The target was a DUF1651 domain-containing protein from an unclassified Synechococcus.

Target sequence: MPNQDHPSHELPLKAGRDGWLVNGDEQLLVRFSHGLSTAHGQWVILSTYRWVRPHPPEPQSQRRMIQQNAIEVWQNMQKVGWRRCRPPVR

Starting nanobody (VHH), numbered sequentially along the chain: QVQLVESGGGVVQPGRSLRLSCAASGFTSDYGSMGWYRQAPGKQRELVASILIVLGVSNYADSVKGRFTISRDNSKNTMYLQMNSLKPEDTAVYYCAKRGIDESGGAKIYWGQGTQVTVSS

Folding the sequences together gives this model.
């Protein structure tokens, strides 16, 4: 039997893939990608894009945080209406 | 329990400034956006400015870029809209909005009652 979607508590970076969240109402897309590893742990880069179809996403800003915080952001953004998506281009 | 209260609207001449405030209470999450929307008579409500709180990312309608600034007081649940170089076209009811989670865990947009901004000679 195919499984139903589960709440996504897993940040895909653990599996070597970037994570992507989109919210069309806010016209924003956020990419979660690997940053540097430091003495404080693994860092995650959150890249924000403005995305208004049919145009490609346009970069807006970047922010870094340690992985523990990025996991919280990943999970909690979905609770307020952000959805996981495939990389939108390329 | 959840409340959004706008203030700071008024009547001003073109070229003047106003500062709107939105006090938010009763919310359990900072992972949603807060923002300002406006609606002129006979027109659809449109986004003016928003901030995605957890990332500090601000977004502006093209018509207000360079004139309006959204900000948030980190020690309060208060959001501001600084409105400079006001034009008659900015005349509208301005609404504060916040995205959050309803009682059932679903995503929801909460709206304030609105504050009138009138820009006229």
């Amino acid at each position: 039997m195919p499984n139903q979607d589960h709440p996504s508590h897993e940040l895909p970076l653990k599996a070597g893939r970037d994570g992507w969240l989109v919210n069309g109402d806010e016209q924003l897309l956020v990419r979660f990608s690997h940053g540097l590893s430091t003495a404080h742990g693994q860092w995650v880069i959150l890249s924000t894009y403005r995305w208004v179809r049919p145009h490609p996403p346009e970069p807006q800003s970047q922010r870094r945080m340690i992985q523990q915080n990025a996991i919280e952001v990943w999970q909690n953004m979905q609770k307020v209406g952000w959805r996981r998506c495939r990389p939108p281009v390329r | 329990q959840v409340q959004l209260v706008e203030s700071g609207g008024g009547v001003v001449q073109p070229g003047r400034s106003l500062r709107l405030s939105c006090a938010a209470s009763g919310f359990t999450s900072d992972y949603g956006s807060m923002g300002w929307y406006r609606q002129a008579p006979g027109k659809q409500r449109e986004l003016v400015a928003s901030i995605l709180i957890v990332l500090g990312v601000s977004n502006y309608a093209d018509s207000v870029k360079g004139r309006f600034t959204i900000s948030r007081d980190n020690s309060k649940n208060t959001m501001y809209l600084q409105m400079n170089s006001l034009k008659p076209e900015d005349t509208a009811v301005y609404y504060c909005a916040k995205r959050g989670i309803d009682e059932s865990g679903g995503a929801k947009i909460y709206w304030g009652q609105g504050t009138q901004v009138t820009v006229s000679s």

All structures and binding outcomes here were computational estimates, and none was measured.

Ser33→Asp + Gly100→Lys ranked far worse than the starting nanobody, which remained the incumbent. In CDR1, Ser33 had hydrogen-bonded to target Glu26, while Gly100 in CDR3 had only grazed target Val80. The variant could not be placed reliably on the target. Aspartate would be expected to repel the glutamate, although the bulky lysine may also have contributed.

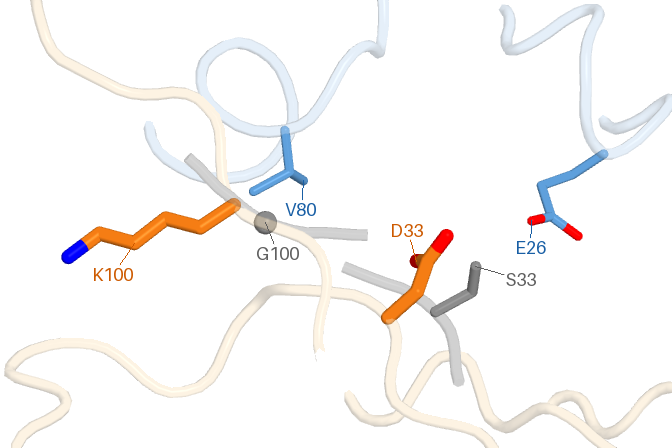
Ser33→Asp + Gly100→Lys near target Glu26 and Val80, with old side chains in gray, new ones in orange and target residues in blue. Each close-up shows one of several predicted models, with close polar atoms joined by dashes; the text goes by what most predictions agree on, which may be fewer bonds.

Leu55→Phe + Gly100→Met was predicted to bind far worse. Leu55 in CDR2 had rested against target Val30 and Leu46, two hydrophobic strand residues, and no dependable binding mode emerged after the change. A rigid aromatic ring may have fitted there less well than leucine, but its effect could not be separated from that of methionine.

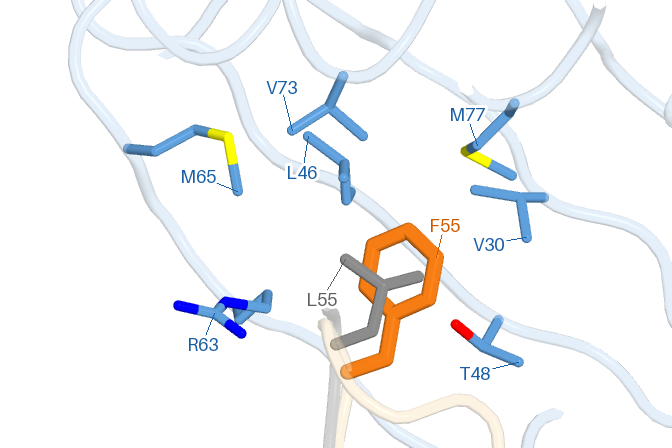
Leu55→Phe among target Val30, Leu46, Val73 and Met77.

With Ser29→Arg + Ser33→Thr, both in CDR1, the design ranked worse. Ser29 had made only glancing contact with target Val80, and the variant's placement was uncertain. Threonine retained a hydroxyl like the one Ser33 had offered to target Glu26, so the contacts did not explain the decline.

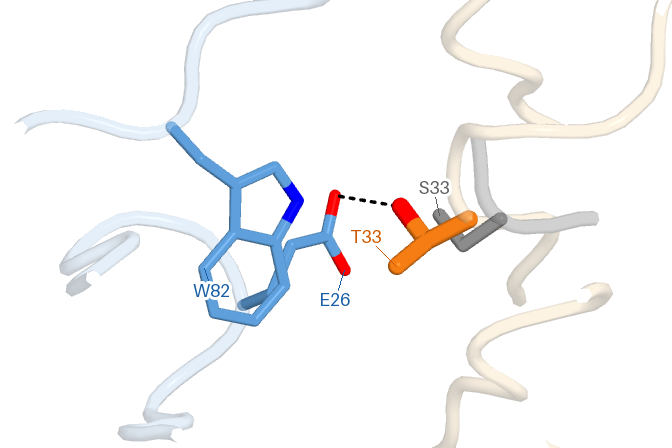
Ser33→Thr beside target Glu26 and Trp82.

Tyr31→Phe + Leu55→Phe ranked far worse than the incumbent. Tyr31 in CDR1 had lain against Val73 and Asn76 on a target helix. Phenylalanine kept its ring but removed its hydroxyl, and the complex could not be modelled with confidence. Both designs with Phe55 had now fared badly, which cast suspicion on that residue without isolating it.

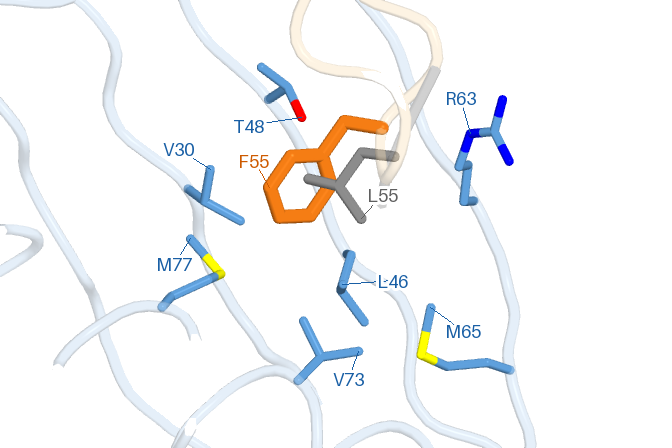
Leu55→Phe with target Val30, Leu46, Thr48 and Met77 around it.

For Tyr31→Val + Gly105→Pro, predicted binding was far worse. No convincing arrangement of the two proteins was found. Valine may have been too short to cover target Val73 and Asn76 as tyrosine had. Proline could also have distorted CDR3, where the flexible Gly105 had brushed target Lys79.

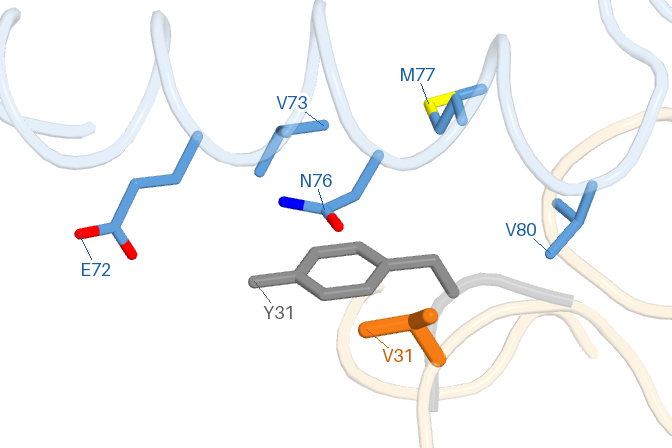
Tyr31→Val laid onto the earlier design's pose, near target Val73, Asn76 and Met77.

Gly56→Asp + Ile101→Leu ranked about the same as the incumbent and was not carried forward. In CDR2, Asp56 only skimmed target Arg63, as glycine had. In CDR3, Leu101 took over isoleucine's packing against target Lys79 and Val80, suggesting that this contact did not depend on where the side chain branched.

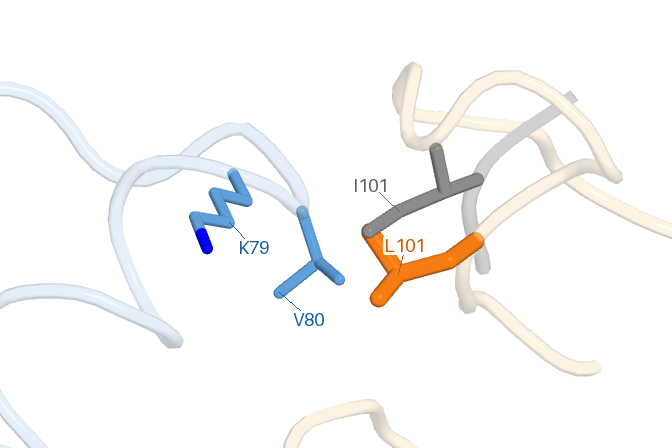
Ile101→Leu next to target Lys79 and Val80.

The design carrying Leu55→Gln + Asn59→Gln was predicted to bind far worse. Its position on the target was unresolved. Gln55 put a polar amide where leucine had met target Val30 and Leu46, a plausible mismatch with those nonpolar side chains. Asn59, also in CDR2, had lightly touched target Glu26, Gln27, Arg50 and Gln60, and lengthening it may have carried its own cost.

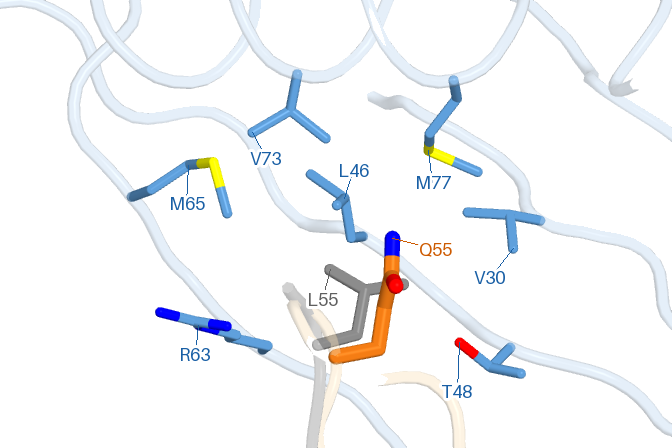
Leu55→Gln among target Val30, Leu46, Met65 and Met77.

Gly56→Asn + Ile101→Glu left the ranking essentially unchanged, and the incumbent stayed. Asn56 made no consistent contact with the target. Glu101 still leaned on target Lys79 but gave up isoleucine's packing with target Val80. Binder position 101 thus appeared to accept a charged side chain as well as a hydrophobic one.

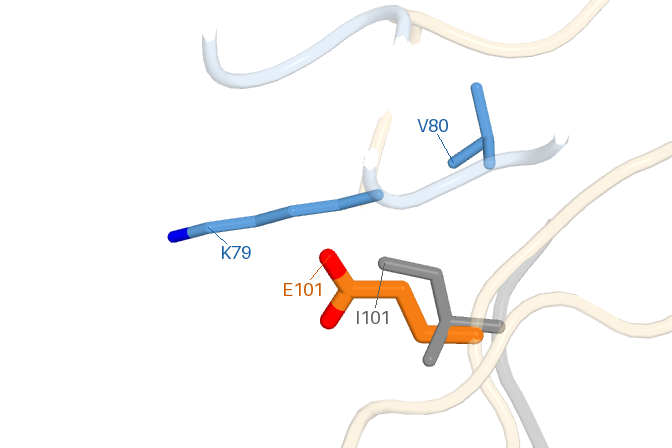
Ile101→Glu beside target Lys79 and Val80.

Ser33→Thr + Val57→Arg ranked far worse. Val57 in CDR2 had sat against target Thr48, and the variant yielded no trustworthy complex. A long, positive arginine may have been hard to accommodate there, particularly with target Arg63 nearby, though the milder substitution at binder position 33 could not be excluded as a cause.

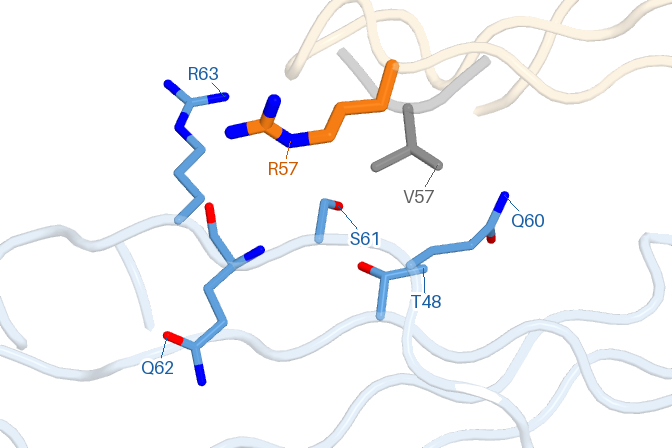
Val57→Arg laid onto the earlier design's pose, near target Thr48, Gln60 and Arg63.

Ser33→Thr + Ile53→Arg ranked better and became the incumbent. Thr33 kept the hydrogen bond to target Glu26 and added packing against it, while binder Val54 lost its packing with target Val73. Position 53 in CDR2 had no persistent target contact as either isoleucine or arginine. Since Thr33 had also appeared in two poorer designs, Arg53 was a plausible contributor, perhaps through loop shape or overall charge, but the contacts offered no mechanism.

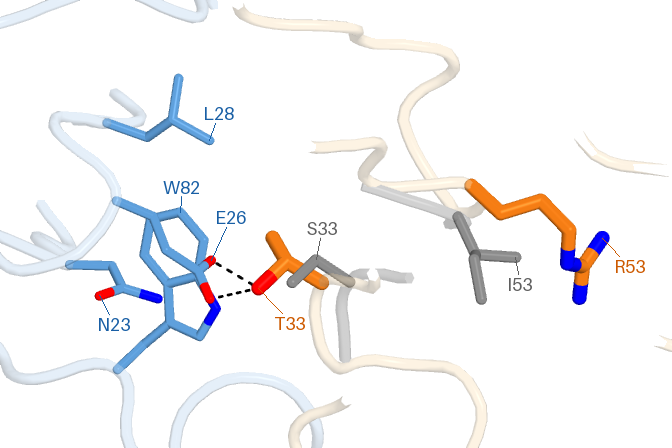
Ser33→Thr + Ile53→Arg, shown with target Asn23, Glu26, Leu28 and Trp82.

Thr33→Ser + Gly56→Asp was predicted to bind better than this new incumbent and replaced it, with Arg53 retained. The restored Ser33 held the hydrogen bond to target Glu26 without threonine's packing, and Asp56 settled against target Arg63, which glycine had hardly reached. Binder Leu55 gained a backbone hydrogen bond to target Ser61 and exchanged its packing with target Leu46 for Met77. Binder Val54 regained target Val73, while binder Leu47 and Asn59 lost their packing with target Glu26 and Leu28, respectively. The gain may have reflected a reseating of CDR2, but neither substitution could be credited alone.

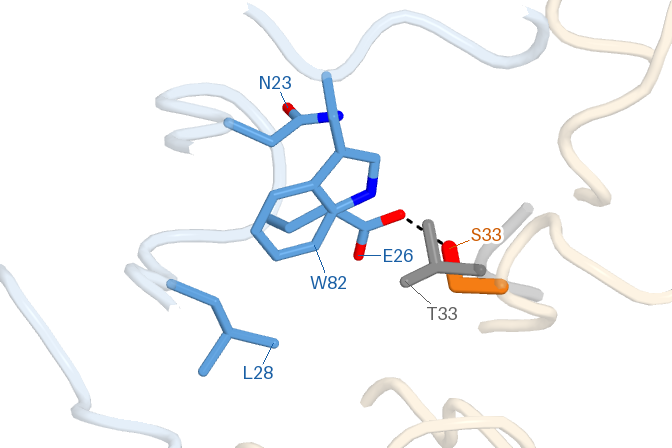
Thr33→Ser near target Asn23, Glu26, Leu28 and Trp82.

Asp56→Gly + Ser58→Thr ranked about level with the incumbent, which was kept. Gly56 returned to marginal contact with target Arg63, and binder Leu55 lost its backbone hydrogen bond to target Ser61. Thr58 grazed target Gln60 just as serine had. Unless threonine compensated in some unseen way, neither Asp56 nor that backbone bond was essential.

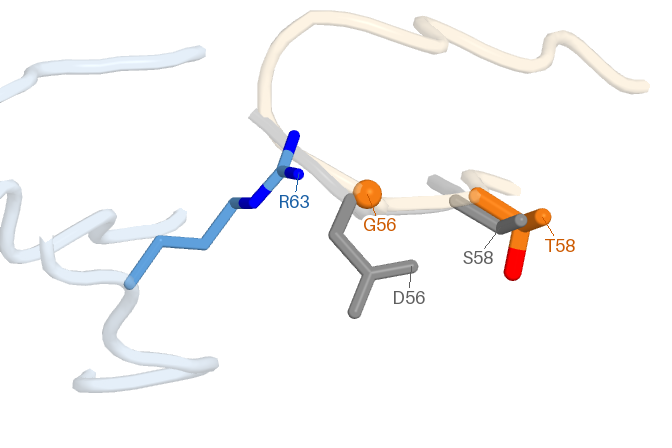
Asp56→Gly + Ser58→Thr, shown with target Arg63.

With Ser33→Asp + Arg99→Leu, the nanobody was predicted to bind far worse. Arg99 in CDR3 had formed salt bridges with target Asp25 and Glu26, and Ser33 had hydrogen-bonded to the same glutamate. The variant had no well-defined placement. Together the substitutions removed a positive charge and added a negative one opposite an acidic loop, probably turning attraction into repulsion.

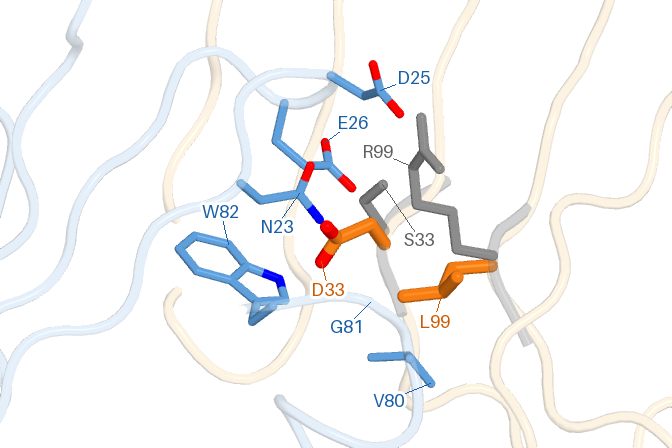
Ser33→Asp + Arg99→Leu laid onto the earlier design's pose, near target Asp25, Glu26 and Trp82.

Gly100→Ser + Ile101→Leu made no appreciable difference to the ranking and was not adopted. Like glycine, Ser100 scarcely met target Val80, and Leu101 preserved the packing against target Lys79 and Val80. This stretch of CDR3 seemed to tolerate modest changes without gaining from them.

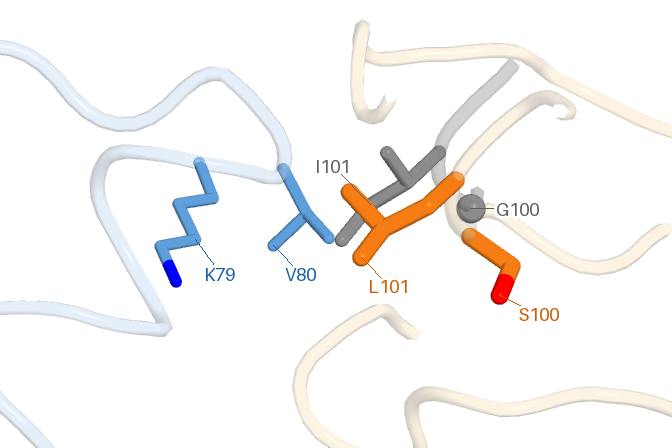
Gly100→Ser + Ile101→Leu beside target Lys79 and Val80.

Val54→Arg + Ser58→Leu, both in CDR2, ranked worse. Arg54 kept the backbone hydrogen bond to target Arg63 but lost valine's packing with target Val73, and Leu58 found no regular partner. Binder Leu55 lost both its backbone bond to target Ser61 and its packing against target Trp82. Meanwhile, binder Asp56 traded packing for a salt bridge with target Arg63, and binder Val57 picked up target Leu28. These additions apparently did not make up for the looser fit at binder positions 54 and 55.

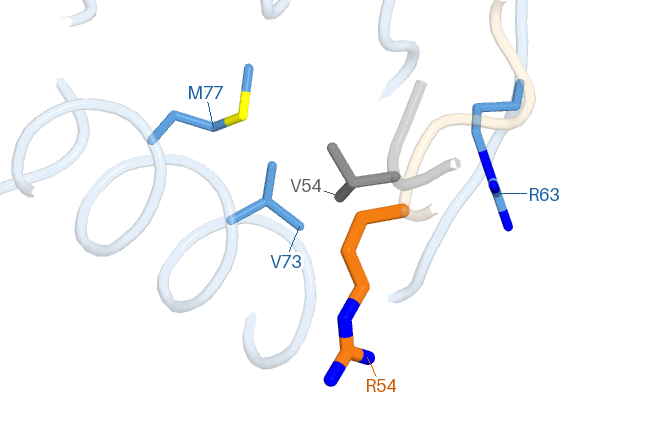
Val54→Arg near target Arg63, Val73 and Met77.

For Val54→Asn + Leu55→Val, the ranking was far worse. In the incumbent, Val54 had contacted target Val73, and Leu55 had nestled among target Val30, Met77 and Trp82. The variant could not be positioned with any certainty. Making one side chain polar and shortening the other probably left this hydrophobic surface poorly covered.

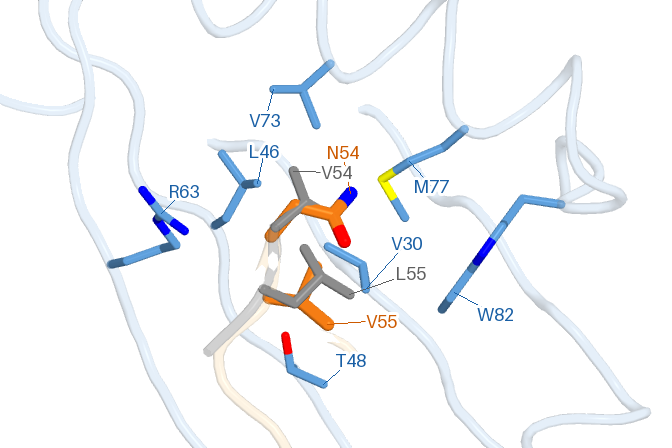
Val54→Asn + Leu55→Val among target Val30, Val73, Met77 and Trp82.

Tyr31→Ala + Leu55→Glu was predicted to bind far worse than the incumbent. Alanine removed the ring that had lain on target Val73 and Asn76, while glutamate brought a charge to the position facing target Val30, Met77 and Trp82. No reliable complex resulted. Either the lost packing or the cost of burying a carboxylate could have been responsible.

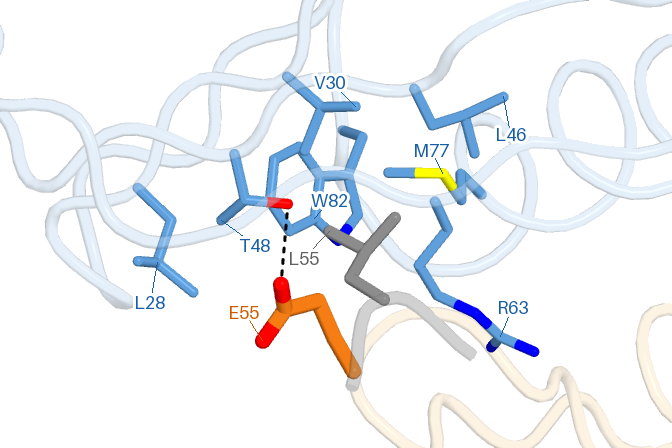
Leu55→Glu with target Val30, Leu46, Met77 and Trp82 around it.

The Ser50→Phe + Val54→Asp design ranked far worse. Ser50 in CDR2 had only brushed target Glu26, and a large ring there may have crowded the interface. Asp54 placed a charge where valine had met the nonpolar target Val73. The binding mode was too uncertain to distinguish these explanations.

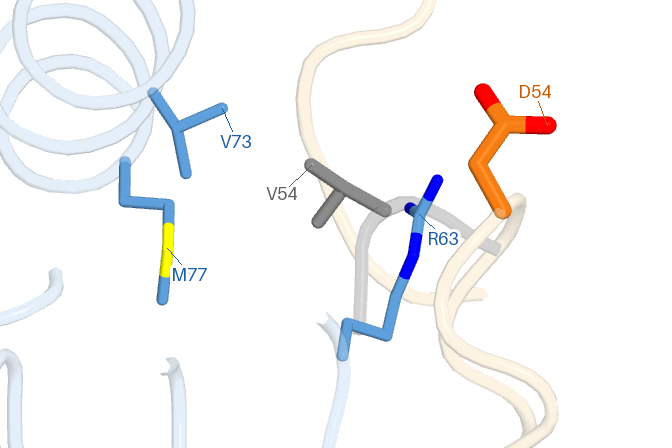
Val54→Asp laid onto the earlier design's pose, near target Arg63, Val73 and Met77.

Arg99→His + Ala107→Val, both in CDR3, was predicted to bind far worse. The nanobody adopted a different pose, in which His99 lightly touched target Asn76 and Val80, and arginine's salt bridges to target Asp25 and Glu26 were gone. Val107 rested on target Lys79, whereas alanine had rested on target Val80. Histidine, shorter and mostly neutral, probably could not hold the acidic loop, although the larger Val107 may also have encouraged the shift.

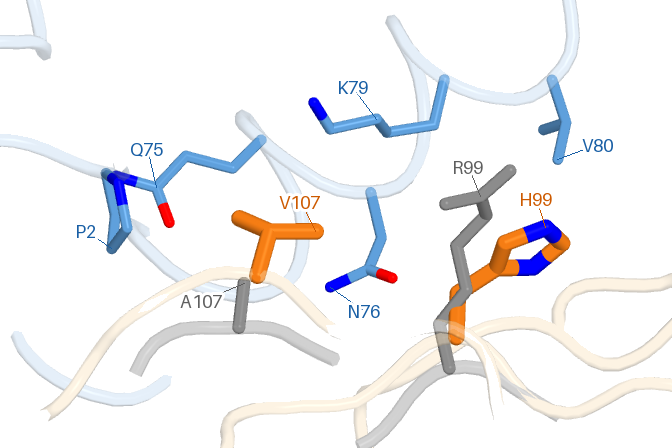
Arg99→His + Ala107→Val, with the old binder laid onto the new pose, near target Asn76, Lys79 and Val80.

The best design overall differed from the start by Ile53→Arg + Gly56→Asp. It ranked far better than the starting nanobody, and its interface was predicted with moderate confidence.

Final sequence: QVQLVESGGGVVQPGRSLRLSCAASGFTSDYGSMGWYRQAPGKQRELVASILRVLDVSNYADSVKGRFTISRDNSKNTMYLQMNSLKPEDTAVYYCAKRGIDESGGAKIYWGQGTQVTVSS

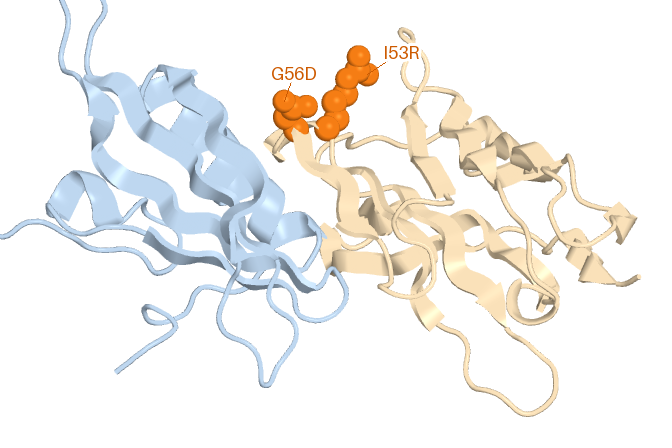
The whole final complex, with the target in pale blue, the binder in pale orange and the side chains of Ile53→Arg + Gly56→Asp as orange spheres.

The predictions favored a binder that matched both the target's hydrophobic surface and its acidic loop. On the hydrophobic side, CDR2 supplied aliphatic residues: Leu52 against target Trp82, Val54 against target Val73, and Leu55 among target Val30, Met77 and Trp82, with Val57 alongside on target Thr48 and Gln60. Backbone hydrogen bonds tied binder positions 54 and 55 to target Arg63 and Ser61, and the aromatic Tyr31 of CDR1 covered target Val73 and Asn76. At the acidic loop, the preferred binder residues were a long, positive Arg99, pairing with target Asp25 and Glu26, and a small hydroxyl-bearing side chain at position 33. Binder Asn59 added hydrogen bonds to target Arg50 and the backbone of target Glu26.

The rankings also supported keeping binder Arg53 and Asp56, although Arg53 had no lasting target contact and Asp56 appeared replaceable. Binder position 101 accepted isoleucine, leucine or glutamate. Because substitutions came in pairs, the features to avoid remained inferences. The predictions disfavored binders with an aromatic, polar, charged or shorter residue at 55, a polar or charged residue at 54, arginine at 57, a small side chain at 31, aspartate at 33, or no positive charge at 99.